Substitutions in a minibinder against a GIY-YIG nuclease family protein

The target was a GIY-YIG nuclease family protein from Flavobacteriaceae: MHFVYIIHSTIDGSYYIGESSNVSQRLLLHNSKELNIGKSRLKMPWELFFVLETENRTVALKIEMHIKRMKSRKYIQDLKKYPEIGQKLLKKYS

The starting binder was a 71-residue helical minibinder: MSAEERKFATMISFARSLLRLIEENGGAKVTEKALKKLIEDEVKNFSGIDDDFLDYIHEVLASYIEMLRNQ

Here is the predicted structure of the unmutated complex.
């Protein structure tokens, strides 16, 4: 079981898109001064914004890539607002 | 210390060890191939590092090295 997730910066409202088999742990990593050694460290704390379950990591990676390619805050906001968008992505990339 | 806290402590130790190895092997000069090798070799010295964390640490360390190149 895998997930595409989006987290939202409490500092500047930016979004980070990723995939993980353990989103709770991944959120802790993004919010850890000790473990966050990536770019998301500069915008802690993060909060969970959107999660989509996928059947495996391959599907999660494809959907993650799609969302990143859109480069659209409105699209990210629509993903949360309209569950049918995520369902269409699951059908397309399964 | 709880099992969850021990898991995070191991993850911290592993990440810090990789940062030291990157520095020792040239920092910004570390290639993608070299980074992959460093991770594969170093994980053998730790227990309880799962594949999800390996994917995470590879991604963020590659980004870190790229940041060093741009300084």
């Amino acid at each position: 079981m895998h997930f595409v997730y989006i987290i939202h910066s409490t500092i500047d409202g930016s979004y980070y898109i990723g995939e993980s088999s353990n989103v709770s742990q991944r959120l802790l990593l993004h919010n850890s001064k000790e473990l966050n050694i990536g770019k998301s460290r500069l915008k802690m704390p993060w909060e969970l914004f959107f999660v989509l379950e996928t059947e495996n990591r391959t599907v999660a990676l494809k959907i993650e890539m799609h969302i990143k390619r859109m480069k659209s805050r409105k699209y990210i906001q629509d993903l949360k607002k309209y569950p049918e968008i995520g369902q269409k992505l699951l059908k397309k990339y399964s | 210390m709880s099992a969850e806290e021990r898991k995070f402590a191991t993850m911290i130790s592993f990440a810090r060890s990789l940062l030291r190895l990157i520095e020792e092997n040239g920092g910004a000069k570390v290639t993608e191939k070299a980074l992959k090798k460093l991770i594969e070799d170093e994980v053998k010295n730790f227990s309880g590092i799962d594949d999800d964390f390996l994917d995470y640490i590879h991604e963020v360390l590659a980004s870190y090295i790229e940041m060093l190149r741009n300084q």

The site centred on a target helix carrying Q25, R26 and L29 and the loop after it, from E34 to G38. Target L29, L35 and I37 offered a hydrophobic surface, met by F8, M11, I12 and L19 from the binder's first helix and F53, Y56, V60 and L61 from its third. Alongside lay a polar region, where binder D52 paired with target R26 and binder D55 with target R57.

Every structure and every effect on binding described here was computed, and none was measured. Each design was made from the best one so far, called the reference, and compared with it. Substitutions always refer to the binder.

The first design combined L19R in the first helix with I57R in the third, and in the prediction it looked like a step backward. L19 had rested against target I37, while I57 had no consistent contact with the target. The variant could not be placed reliably, so there were no new contacts to read. Replacing hydrophobic side chains with long charged ones may have disturbed the interface or the binder's own packing. The starting binder remained the reference.

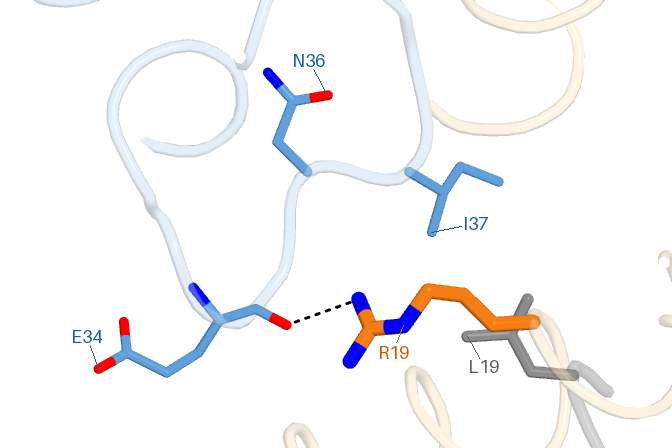
L19R is shown with target E34, N36 and I37, with the old side chain in gray, the new one in orange and target residues in blue. Only one of the repeated predictions is pictured each time, with dashes for its possible hydrogen bonds; the text goes by what most predictions agree on, which may be fewer bonds.

For the M11Q, D55Q and E59N variant, predicted binding deteriorated sharply. M11 had lain against target L29 and L35. In the third helix, D55 had formed a salt bridge with target R57 while sitting near the like-charged E19, and E59 had been close to target E64. Neutral amides could relieve that repulsion, but would also give up the salt bridge. No dependable pose emerged to show which change mattered, and the design was dropped.

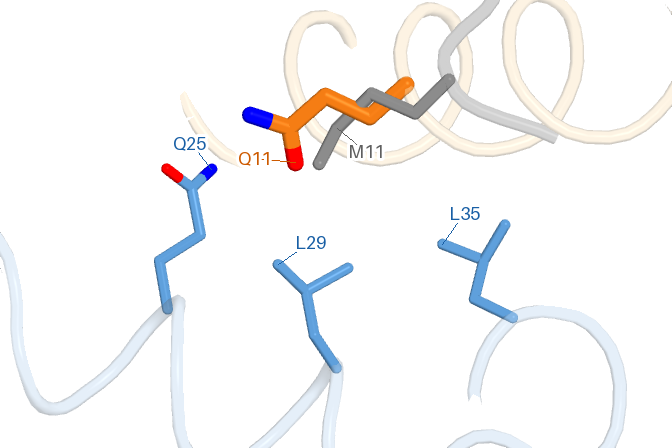
M11Q is shown with target Q25, L29 and L35.

With L19I and D52Y together, the modelled interaction was severely undermined. L19 had touched target I37. D52, near the start of the third helix, had hydrogen-bonded to target S20 and the backbone of S21, and had held R26 through both a salt bridge and its own backbone. A bulky, neutral tyrosine seemed a poor match for that network, although the variant's placement was uncertain and L19I may have contributed. Neither substitution was kept.

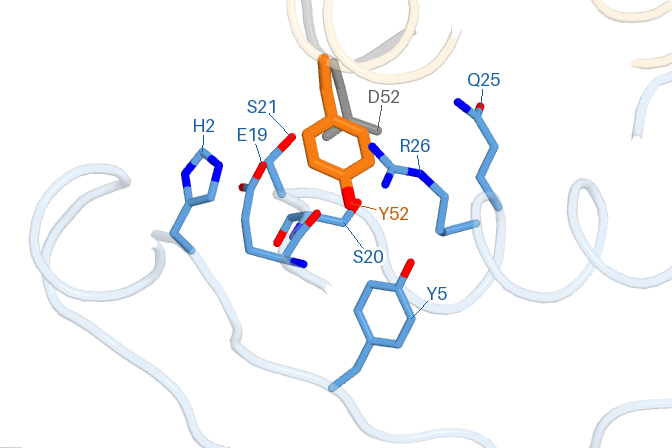
D52Y is shown on the earlier design's pose, with target H2, Y5, E19, S20, S21, Q25 and R26.

The D50Y variant was predicted to bind about as well as the reference. D50, in the loop before the third helix, had only grazed target Q25. Tyrosine lay against Q25 and hydrogen-bonded to it, but binder K7 lost its own hydrogen bond to that residue. The gain and loss may have cancelled, which is a reason to check the neighbours of any new contact. D50 stayed.

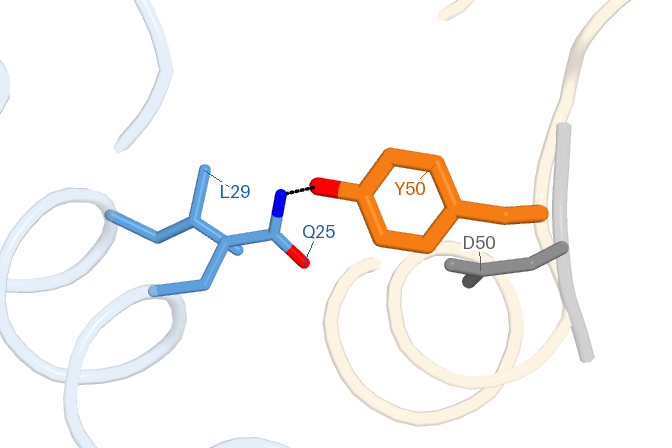
D50Y is shown with target Q25 and L29.

The V60S mutant looked like an improvement in the prediction. Valine at this third-helix position had sat against target I37, and serine did the same, so the contacts did not explain the gain. One possibility was that a small side chain with a hydroxyl suited the exposed backbone of the target loop better than a branched hydrocarbon. V60S was carried forward in the new reference.

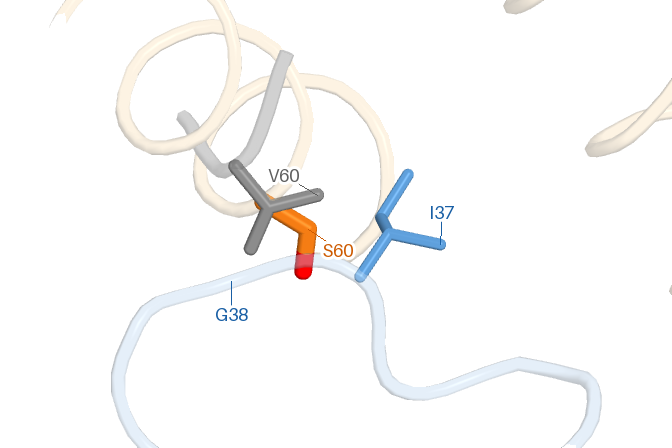
V60S is shown with target I37 and G38.

For the R16Y variant, computed binding persisted essentially unchanged. R16, in the first helix, had made no lasting contact with the target, and tyrosine only brushed target E34. The position appeared too peripheral for an aromatic ring to bury much surface, and the reference kept its arginine.

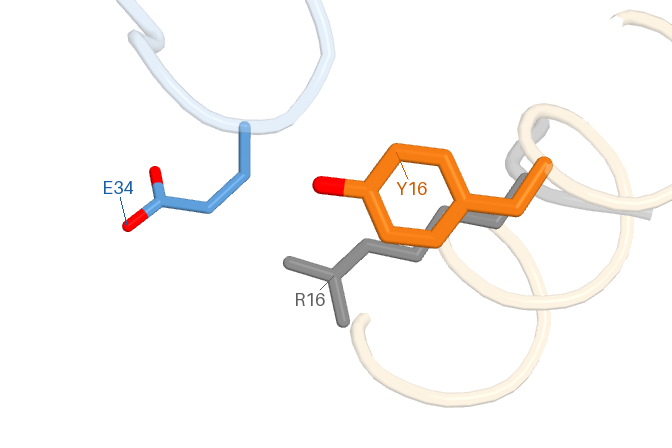
R16Y is shown with target E34.

Due to D52N and M67T, the predicted interaction was greatly weakened. D52 had hydrogen-bonded to target S20 and S21 and paired with R26, while M67, at the far end of the third helix, had covered target G38 and K39. Asparagine keeps roughly the shape of aspartate but lacks its charge, and threonine is shorter than methionine and less favorable in a helix. Either loss could have mattered, and the variant had no trustworthy pose to inspect. Both were discarded.

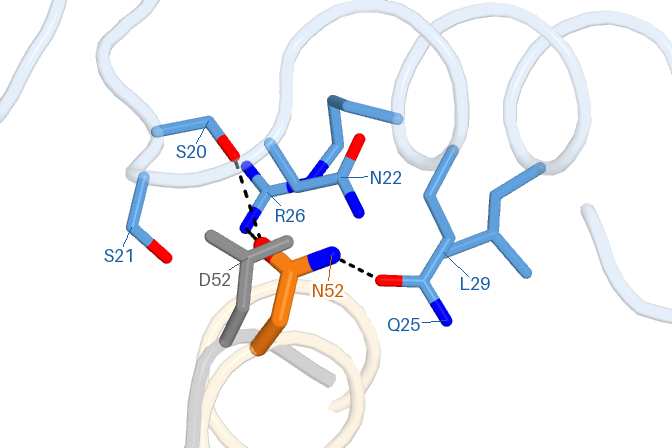
D52N is shown with target S20, S21, N22, Q25, R26 and L29.

The variant with M11Q and A15Q, a turn apart on the first helix, was predicted to bind better. Q11 kept methionine's contact with target L35 but lost that with L29. A15 had scarcely reached L35, whereas Q15 lay along target L35 and I37 and hydrogen-bonded to the backbone of E34. A longer side chain with a polar tip plausibly suited a loop that exposed both hydrocarbon and backbone, though the two substitutions were not separated. Both entered the reference, even though M11Q had earlier belonged to a much poorer design.

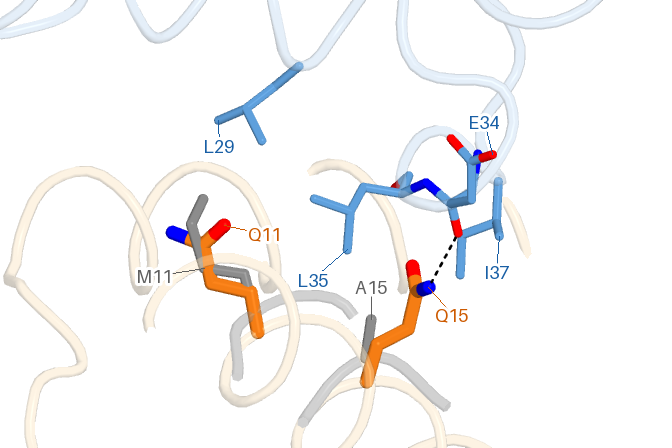
A15Q and M11Q are shown with target L29, E34, L35 and I37.

The D52E mutant looked like a setback for predicted binding. Glutamate retained the hydrogen bonds to target S20 and S21 and the salt bridge with R26, and also reached H2 and R57. Elsewhere, binder F8 gained contact with target L28, and D55 was no longer close to target E19. However, E52 itself now approached E19, and the hydrogen bond from its backbone to R26 was gone. The extra methylene may have spoiled a close fit despite the added contacts. D52 was retained.

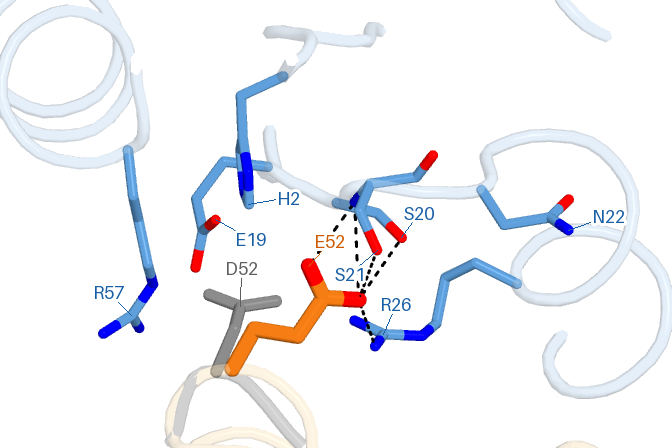
D52E is shown with target H2, E19, S20, S21, N22, R26 and R57, with the old binder laid onto the new pose.

For the Q15M variant, expected binding stayed about level. Methionine touched target L35 but gave up glutamine's contact with I37 and its hydrogen bond to the E34 backbone. That bond was apparently dispensable, perhaps because methionine costs less to remove from water than an amide does. The reference kept Q15.

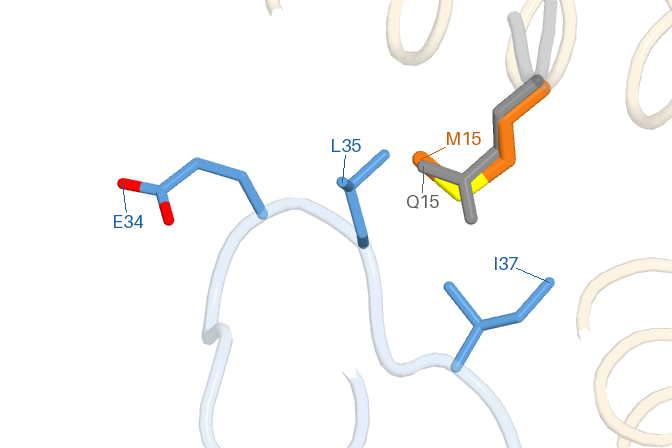
Q15M is shown with target E34, L35 and I37.

Due to Q11K, the computed interaction was badly undermined. Q11 had rested on target L35, but the variant adopted a different pose, with K11 forming a salt bridge to target E64 near the like-charged K68. Lysine may have fitted poorly at the original location. The new salt bridge belonged to another arrangement of the complex, so it could not be read as an addition to the old interface. Q11 stayed.

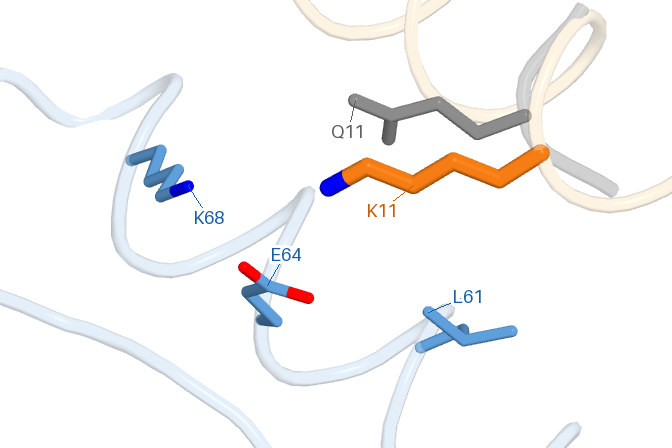
Q11K is shown with target L61, E64 and K68, with the old binder laid onto the new pose.

The Q11R and Q15R variant was modelled as binding much like the reference. R11 kept the contact with target L35 and added a hydrogen bond to Q25, while R15 held on to the E34 backbone and I37 but left L35. Binder S60 gained a hydrogen bond to the target I37 backbone and binder E66 met target K39. Against that, binder E59 approached the like-charged target E64, and binder S63 lost target G38. These shifts may have balanced, and the tolerance of R11 suggested that charge alone did not explain the lysine result. Neither arginine was adopted.

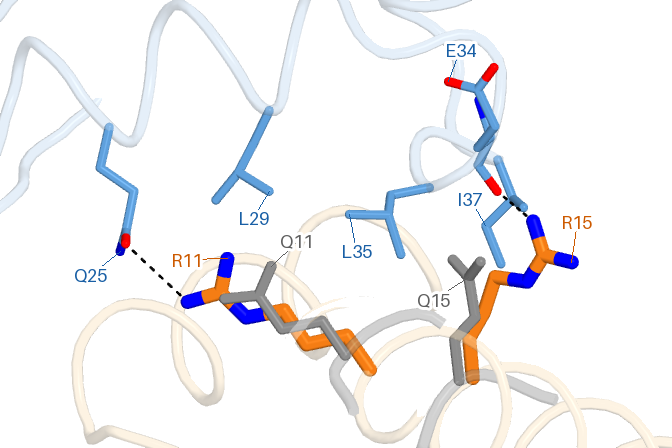
Q15R and Q11R are shown with target Q25, L29, E34, L35 and I37.

The S60A mutant looked like a step backward in the calculation. In the current reference, S60 hydrogen-bonded to the backbone of target G38, whereas alanine simply touched I37. Serine had now fared better than both a larger and a smaller nonpolar residue, which pointed to its hydroxyl as the useful feature. S60 remained.

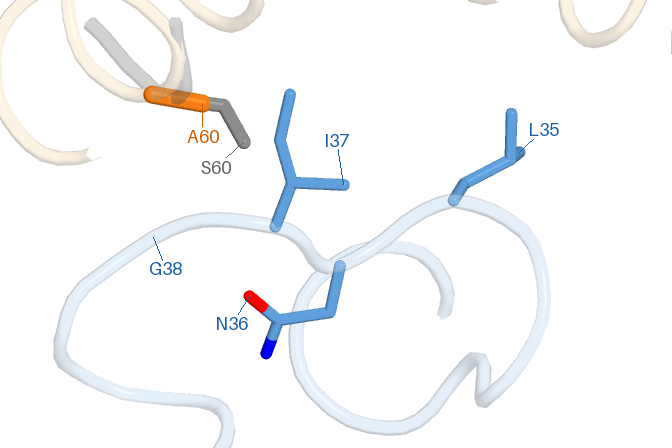
S60A is shown with target L35, N36, I37 and G38.

For the F53I variant, predicted binding fell steeply. The ring of F53, on the third helix, had spanned target L29 and L35. Isoleucine reached neither and only skimmed Q25. Binder Y56 gained contact with target H30, and binder E59 came near target E64. Hydrophobicity alone seemed insufficient here, probably because a shorter, branched side chain could not fill the space between the leucines. F53 was kept.

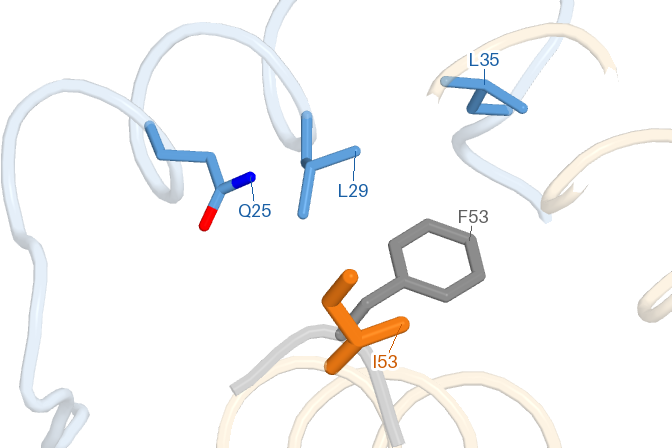
F53I is shown with target Q25, L29 and L35.

Due to Y56F, the modelled interaction was reinforced. Y56, a turn beyond F53, had lain against target R26 and L29 and hydrogen-bonded to the L35 backbone. Phenylalanine lost that bond, kept R26 and L29, and added H30. Removing the hydroxyl may have let the ring settle better against the target helix, or spared the cost of burying a polar group. Y56F joined the reference.

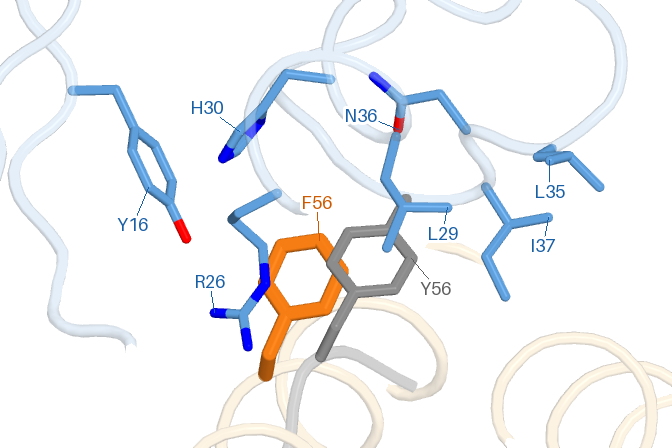
Y56F is shown with target Y16, R26, L29, H30, L35, N36 and I37.

The variant carrying Q15K, K36R and S63D was predicted to bind better. In this reference, Q15 had hydrogen-bonded to the target L35 backbone and touched I37. K15 bonded to the E34 backbone instead and stretched along both L35 and I37. Position 36, in the binder's second helix, had no stable target contact before or after. D63, in the third helix, kept serine's contacts with target G38 and K39, including a hydrogen bond to the K39 backbone, and binder D50 gained a hydrogen bond to target Q25. A positive charge near target E34 and a negative one near K39 may have helped, but neither formed a salt bridge, and no single substitution could be credited. All three were carried forward.

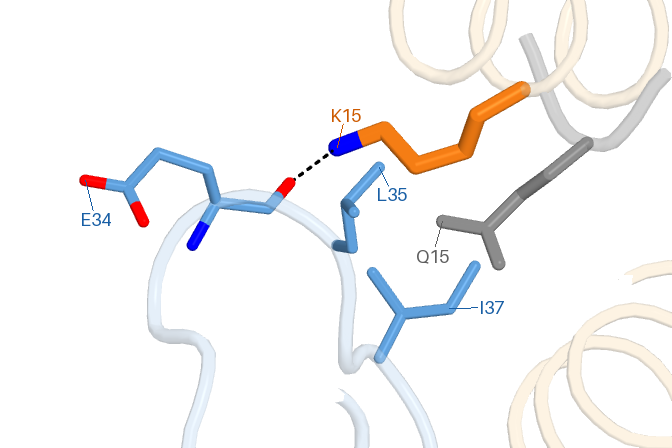
Q15K is shown with target E34, L35 and I37.

The Q11R, K15N and D52A mutant looked like a large step backward in the prediction. R11 still touched target L35. N15 hydrogen-bonded to the L35 backbone in place of E34 and lost lysine's hydrophobic contacts. A52 kept only the bond from its backbone to target R26, giving up the salt bridge, the hydrogen bonds to S20 and Q25, and contact with N22. Binder K7 and D50 also let go of Q25, although S60 gained contact with target I37 and D55 was no longer near target E19. Loss of the polar network was a plausible cause, but D52A was not isolated. The reference stood.

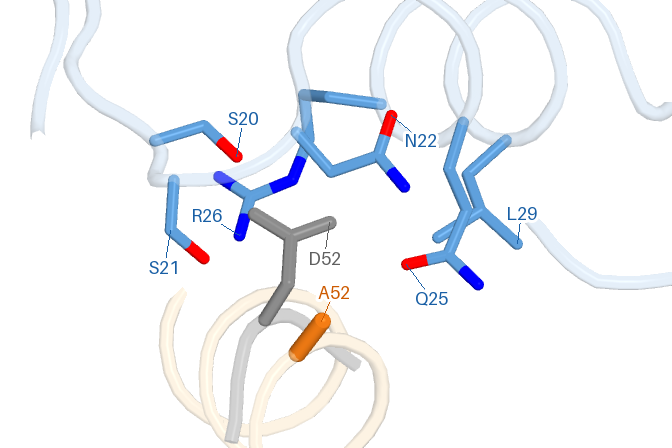
D52A is shown with target S20, S21, N22, Q25, R26 and L29.

The best design overall carried M11Q, A15K, K36R, Y56F, V60S and S63D. It was predicted to bind far better than the starting binder, and its interface was modelled with confidence.

Its sequence was: MSAEERKFATQISFKRSLLRLIEENGGAKVTEKALRKLIEDEVKNFSGIDDDFLDFIHESLADYIEMLRNQ

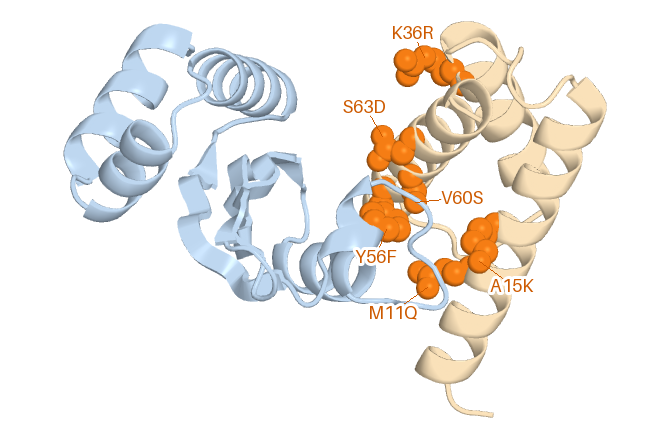
The whole final complex is shown with the target in pale blue, the binder in pale orange and the side chains that differ from the start as orange spheres.

Taken together, the predictions favored an interface carried mainly by the binder's third helix. At position 52 they favored aspartate, short and negatively charged, facing target S20, Q25 and R26. Every design that replaced it fared worse, though only glutamate was tried alone. They favored phenylalanine at 53, across target L29 and L35, and at 56, against target R26, L29 and H30. At 60 they favored serine, with a hydroxyl to meet the backbone of target I37 and G38.

Around that core, the favored design placed acidic D63 and E66 near target K39 and kept the salt bridges from D55 to target R57 and from E59 to target R26, although these were not tested individually. Its first helix covered target L35 and I37 with hydrophobic F8, I12 and L19, together with Q11 and a long side chain at 15, where several chemistries were tolerated. The predictions argued against lengthening D52, replacing the ring at 53 with isoleucine, putting valine or alanine at 60, placing lysine at 11, or introducing arginines at 19 and 57 together. Tyrosine at the peripheral positions 16 and 50 brought no predicted benefit.